Nanobody design against the Rieske domain of cholesterol 7-desaturase nvd

The target was the Rieske domain of cholesterol 7-desaturase nvd from Hemicentrotus pulcherrimus.

Target sequence: IPLVASQDLVKGDVKYISAVGNEFAVYRGEDGEAYAVDAYCPHLGANMAIGGMVKGNCLTCPFHGWVFEGKEGKCVDIPYQEKGKSVPAQAKVKSWSVIEQNGFVLV

Starting nanobody, numbered sequentially along the chain: QLQLVESGGGLVQPGGSLRLSCEASGFSVSTSNMAWYRQAPGKQRELVAFILDYGYIEYADSVKGRFTISRDNAKNTVYLQMNSLRPEDTAIYYCAKVELDGSSPPRYYWGKGTPVTVSS

All structures and binding effects here are model predictions, and experiments might show otherwise.

The first variant changed Ser103 to Gly in the binder's CDR3 and was predicted to bind more tightly. The starting nanobody had no reliable placement on the target, whereas Gly103 formed a main-chain hydrogen bond with the backbone of target Glu23 and another from its backbone to target Asp38. Glycine's conformational freedom may have let the loop approach in the shape these bonds required. This variant became the parent sequence.

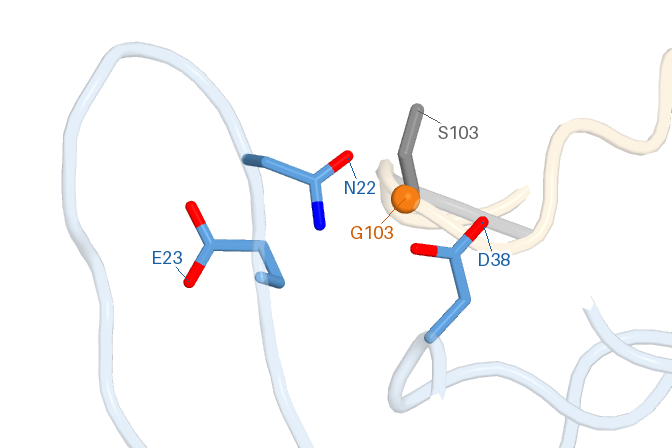
Ser103 to Gly beside target Asn22, Glu23 and Asp38, with the old side chain in gray, the new residue in orange and the target in blue. Here and below, any dashes link polar atoms that lie close in one sampled model; only those that persist from model to model count as bonds in the text.

Changing Pro105 to Asn and Tyr108 to His, both in CDR3, gave a far poorer predicted binder. Pro105 had rested against target Tyr40, and Tyr108 had grazed target Leu44. The variant had no convincing bound arrangement, perhaps because polar replacements suited these surfaces poorly, but neither edit could be blamed individually.

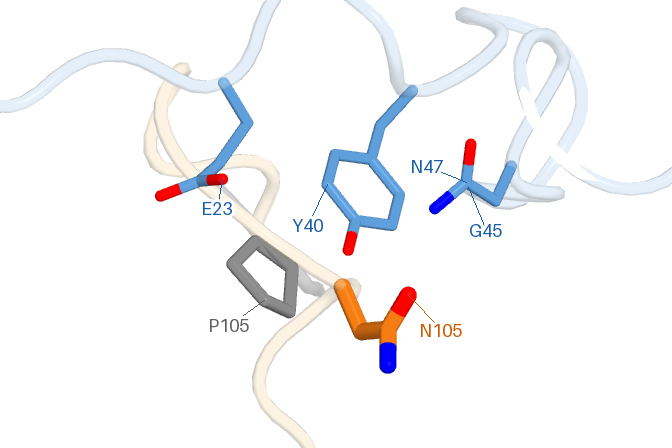
Pro105 to Asn, overlaid on the parent pose near target Glu23, Tyr40, Gly45 and Asn47.

With Phe50 to Tyr and Tyr54 to His in CDR2, predicted affinity decreased sharply. Phe50 had lain against target His43 and Leu44, and Tyr54 against target Pro88 and Gln90, but the variant could not be placed reliably. An added hydroxyl at 50 or a smaller, more polar ring at 54 could each have disturbed that packing.

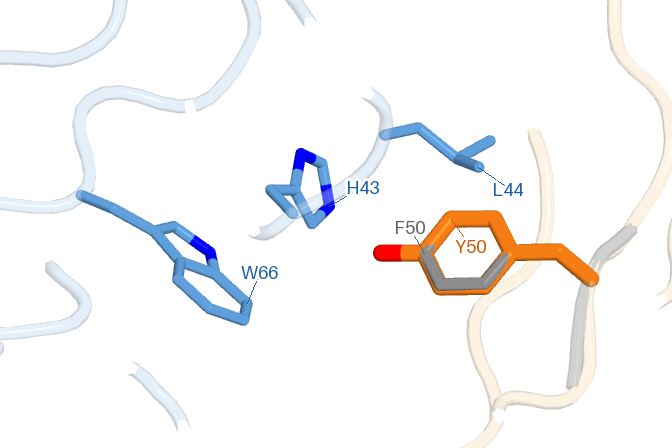
Phe50 to Tyr, overlaid on the parent pose near target His43, Leu44 and Trp66.

The CDR2 edits Leu52 to Gln and Glu58 to Met were together expected to make a weaker binder. Leu52 had only brushed target Pro42 and Leu44, while Gln52 hydrogen-bonded to the backbone of target Pro42 and His43. Met58 contacted target His43, Leu44 and His64 but gave up the glutamate's hydrogen bond to His43. Elsewhere, binder Phe50 lost its packing with target His43, and binder Val98 and Leu100 lost theirs with target Leu44. The new contacts apparently did not repay these losses.

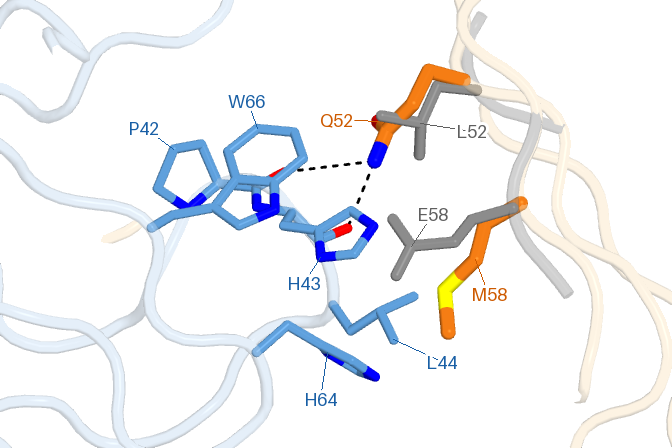
Leu52 to Gln and Glu58 to Met with target Pro42, His43, Leu44, His64 and Trp66.

A variant combining Phe50 to Leu with Tyr54 to Leu was predicted to bind much more weakly. It removed the aromatic rings from two target patches, one at His43 and Leu44 and the other at Pro88 and Gln90, and no dependable complex emerged. Both replacements were hydrophobic, which suggested that size or shape also mattered for at least one position.

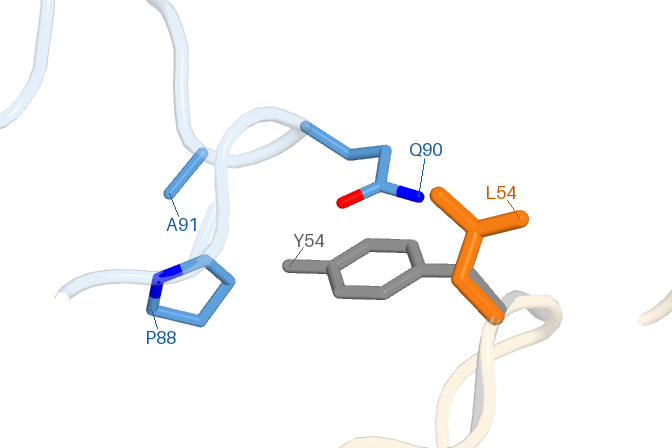
Tyr54 to Leu, overlaid on the parent pose near target Pro88, Gln90 and Ala91.

Val98 to Ile in CDR3 left predicted affinity essentially unchanged. Valine had packed against target Leu44, whereas the larger isoleucine only skimmed it. Packing was also lost between binder Leu47 and target Leu44, and between binder Glu58 and target His43. The extra carbon seemed to rearrange the interface without benefit, and the parent sequence kept valine.

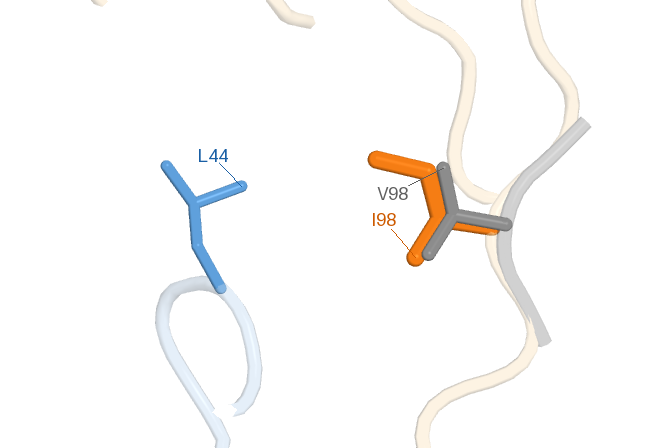
Val98 to Ile beside target Leu44.

Leu100 to Phe, also in CDR3, produced a much poorer predicted binder. Leu100 had sat against target Leu44, a pairing of two aliphatic side chains, and with phenylalanine the binding mode became uncertain. The rigid, bulkier ring may not have fitted the available space.

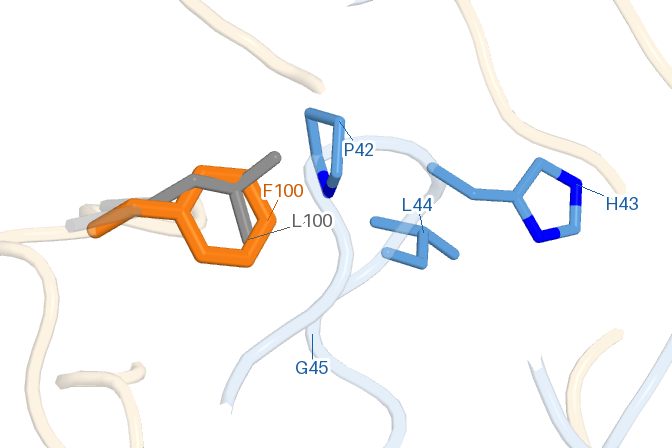
Leu100 to Phe, overlaid on the parent pose near target Pro42, His43, Leu44 and Gly45.

After the CDR3 edit Gly102 to Pro, predicted affinity decreased greatly. Gly102 had made main-chain hydrogen bonds with the backbone of target Ala39 and Tyr40, and the variant found no well-defined position. Proline lacks an amide hydrogen and restricts backbone angles, so it probably could not sustain this pairing.

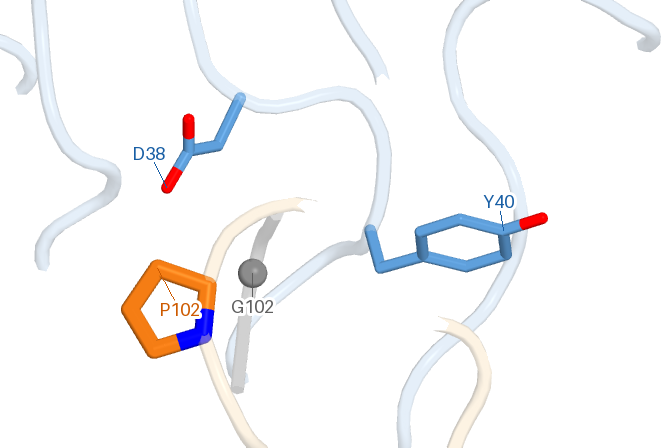
Gly102 to Pro, overlaid on the parent pose near target Asp38 and Tyr40.

Pairing Phe50 to Leu with Gly102 to Arg was expected to give a far weaker binder. In the parent sequence, Phe50 met target His43 and Leu44 while Gly102 bonded to the target backbone; the variant's contacts could not be assigned with confidence. Arginine may have crowded a spot suited to glycine, although this variant did not separate the two edits.

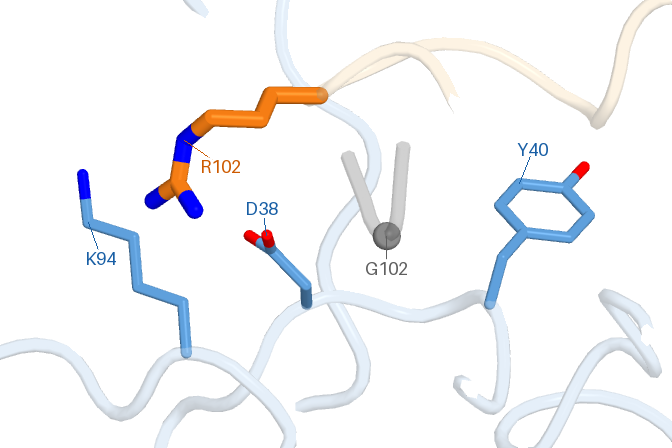
Gly102 to Arg, overlaid on the parent pose near target Asp38, Tyr40 and Lys94.

The variant carrying Pro105 to Arg was predicted to bind far more weakly. A long, charged side chain replaced the compact ring that had leaned on target Tyr40, and no trustworthy pose remained. This single edit suggested that proline mattered here, through its fit against the aromatic ring, its stiffening of CDR3, or both.

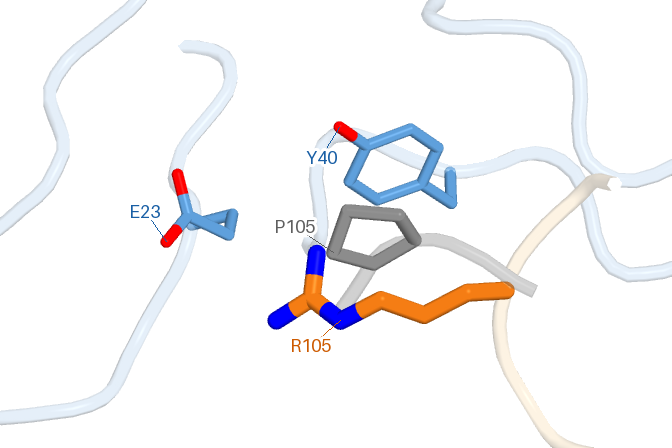
Pro105 to Arg with target Glu23 and Tyr40.

Leu52 to Tyr together with Tyr54 to His made a much poorer predicted binder. Leu52 had made glancing contact with target Pro42 and Leu44, and Tyr54 had covered target Pro88 and Gln90. The modelled complex was too uncertain to show what replaced them. Both variants with His54 had now fared badly, but each carried a second edit, and added bulk at 52 was also a plausible cause.

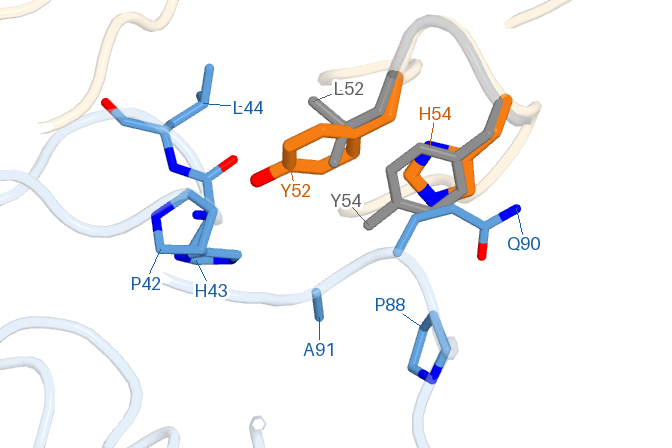
Leu52 to Tyr and Tyr54 to His, overlaid on the parent pose near target Pro42, His43, Leu44, Pro88, Gln90 and Ala91.

Changing Pro106 to Val in CDR3 decreased predicted affinity steeply. Pro106 had nestled against target Tyr40 and Gly45, and the valine variant lacked a reliable placement. Because valine is nonpolar and similar in size, the loss more likely reflected proline's ring shape and backbone constraint than its hydrophobicity.

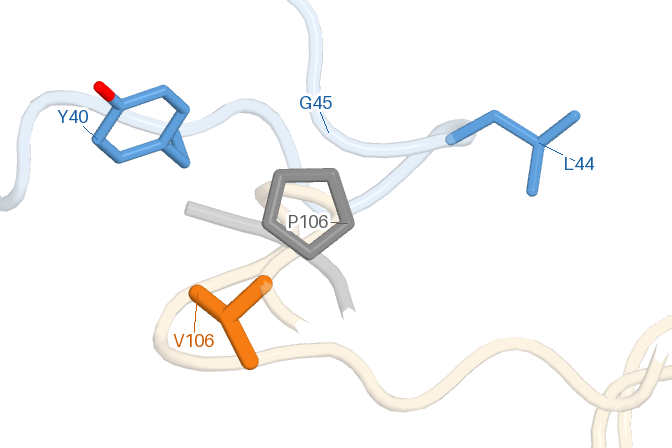
Pro106 to Val, overlaid on the parent pose near target Tyr40, Leu44 and Gly45.

With Phe50 to Leu and Tyr54 to Phe, the nanobody was expected to be a stronger binder. Leu50 kept the contact with target Leu44 but not His43, while Phe54 retained target Pro88 and Gln90 and added Ala91. Binder Val98 lost its packing with target Leu44. The gain could not be divided between the edits. However, this variant differed from the earlier double-leucine variant only at 54, so phenylalanine was clearly favored over leucine there, probably because a flat ring better covered the patch around target Pro88. Both edits joined Gly103 in the parent sequence.

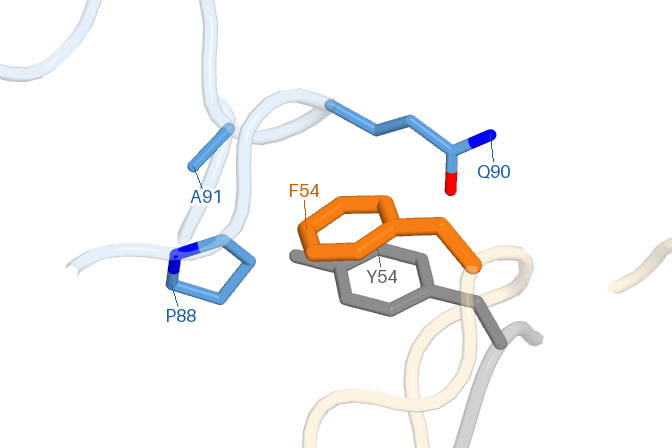
Tyr54 to Phe with target Pro88, Gln90 and Ala91.

Pro105 to Gly yielded a far poorer predicted binder than this parent sequence. The edit removed the ring that had contacted target Tyr40 and left the docking uncertain. Unlike arginine, glycine adds neither bulk nor charge, which strengthened the inference that proline itself was needed.

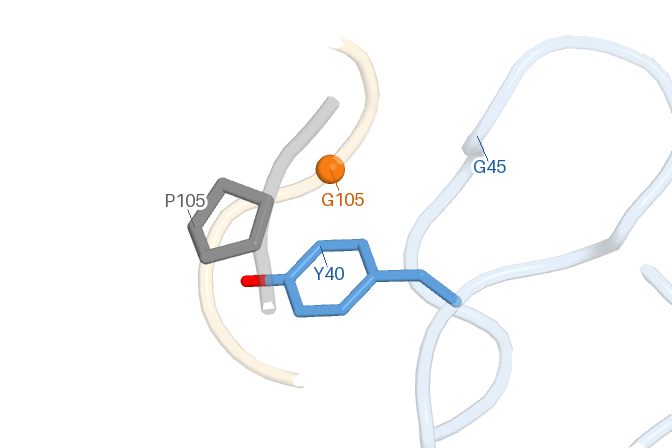
Pro105 to Gly, overlaid on the parent pose near target Tyr40 and Gly45.

The Tyr108 to Met variant was predicted to bind much more weakly. Tyr108 had touched target Leu44 only lightly, and Met108 made no consistent target contact, while binder Leu100 gained packing with target Pro42. These small changes did not explain so large a loss.

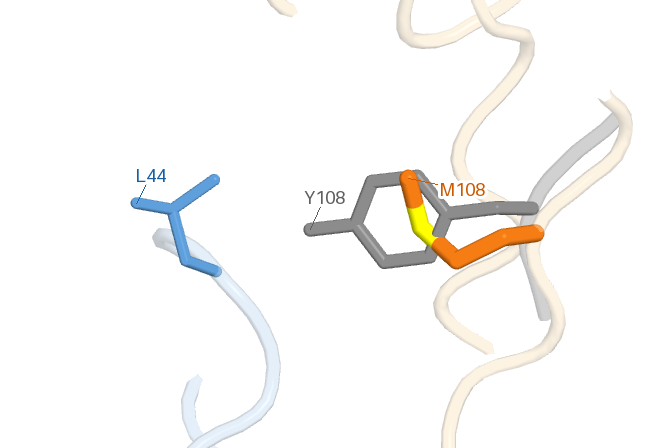
Tyr108 to Met beside target Leu44.

When Val98 to Ile was made in the parent sequence containing Leu50 and Phe54, predicted affinity increased. Here valine had no persistent target contact, and isoleucine just reached target Leu44. The same edit had been neutral earlier, so the smaller residue at binder position 50 may have left room for it, though such a light contact was only a partial explanation. The edit was kept.

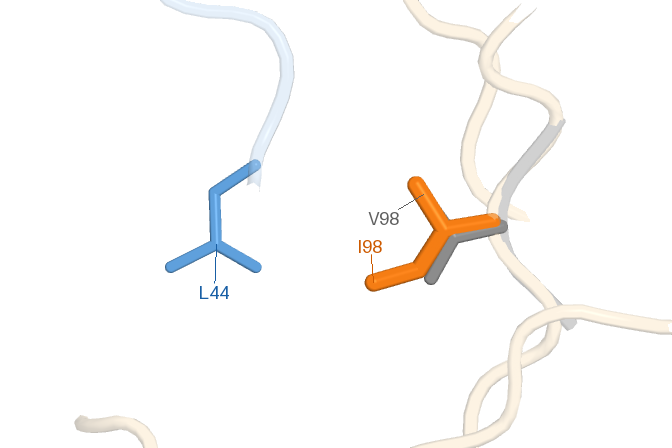
Val98 to Ile, with target Leu44 drawn alongside.

The best design overall combined Phe50 to Leu, Tyr54 to Phe, Val98 to Ile and Ser103 to Gly. It was a far better predicted binder than the starting nanobody, although its interface was modelled with only moderate confidence.

Final sequence: QLQLVESGGGLVQPGGSLRLSCEASGFSVSTSNMAWYRQAPGKQRELVALILDFGYIEYADSVKGRFTISRDNAKNTVYLQMNSLRPEDTAIYYCAKIELDGGSPPRYYWGKGTPVTVSS

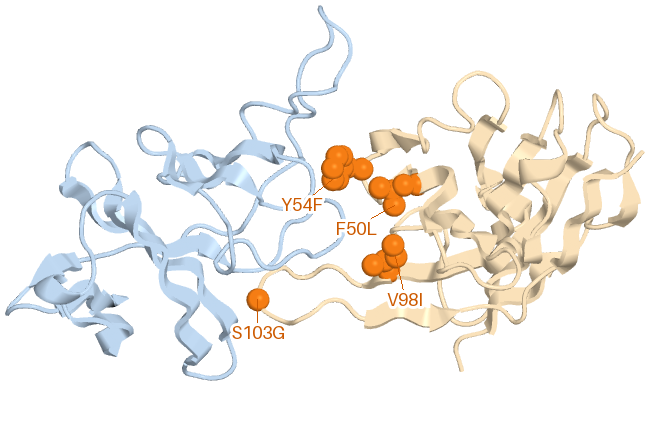
The whole final complex, with the target in pale blue, the binder in pale orange and the side chains that differ from the start as orange spheres.

Against this target, the predictions favored a CDR3 with glycines at 102 and 103, whose backbone bonded to target Glu23, Asp38, Ala39 and Tyr40, and prolines at 105 and 106 against target Tyr40. Around target Leu44 they favored the aliphatic binder residues Leu50, Ile98 and Leu100, along with Tyr108 despite its marginal contact. Binder position 54 did best with a nonpolar aromatic ring against target Pro88, Gln90 and Ala91. Binder Glu58, hydrogen-bonded to target His43 and Tyr80 in the final model, appeared worth keeping, though it was never edited alone. Binder Tyr56 packed against target Trp66, Ile78 and Pro88 and was never varied.

The predictions disfavored replacing the binder's Gly102, Pro105, Pro106 or Tyr108, enlarging Leu100 to phenylalanine, and placing leucine at 54. More polar residues at 50 and 54 also looked unpromising, although that evidence came only from paired edits.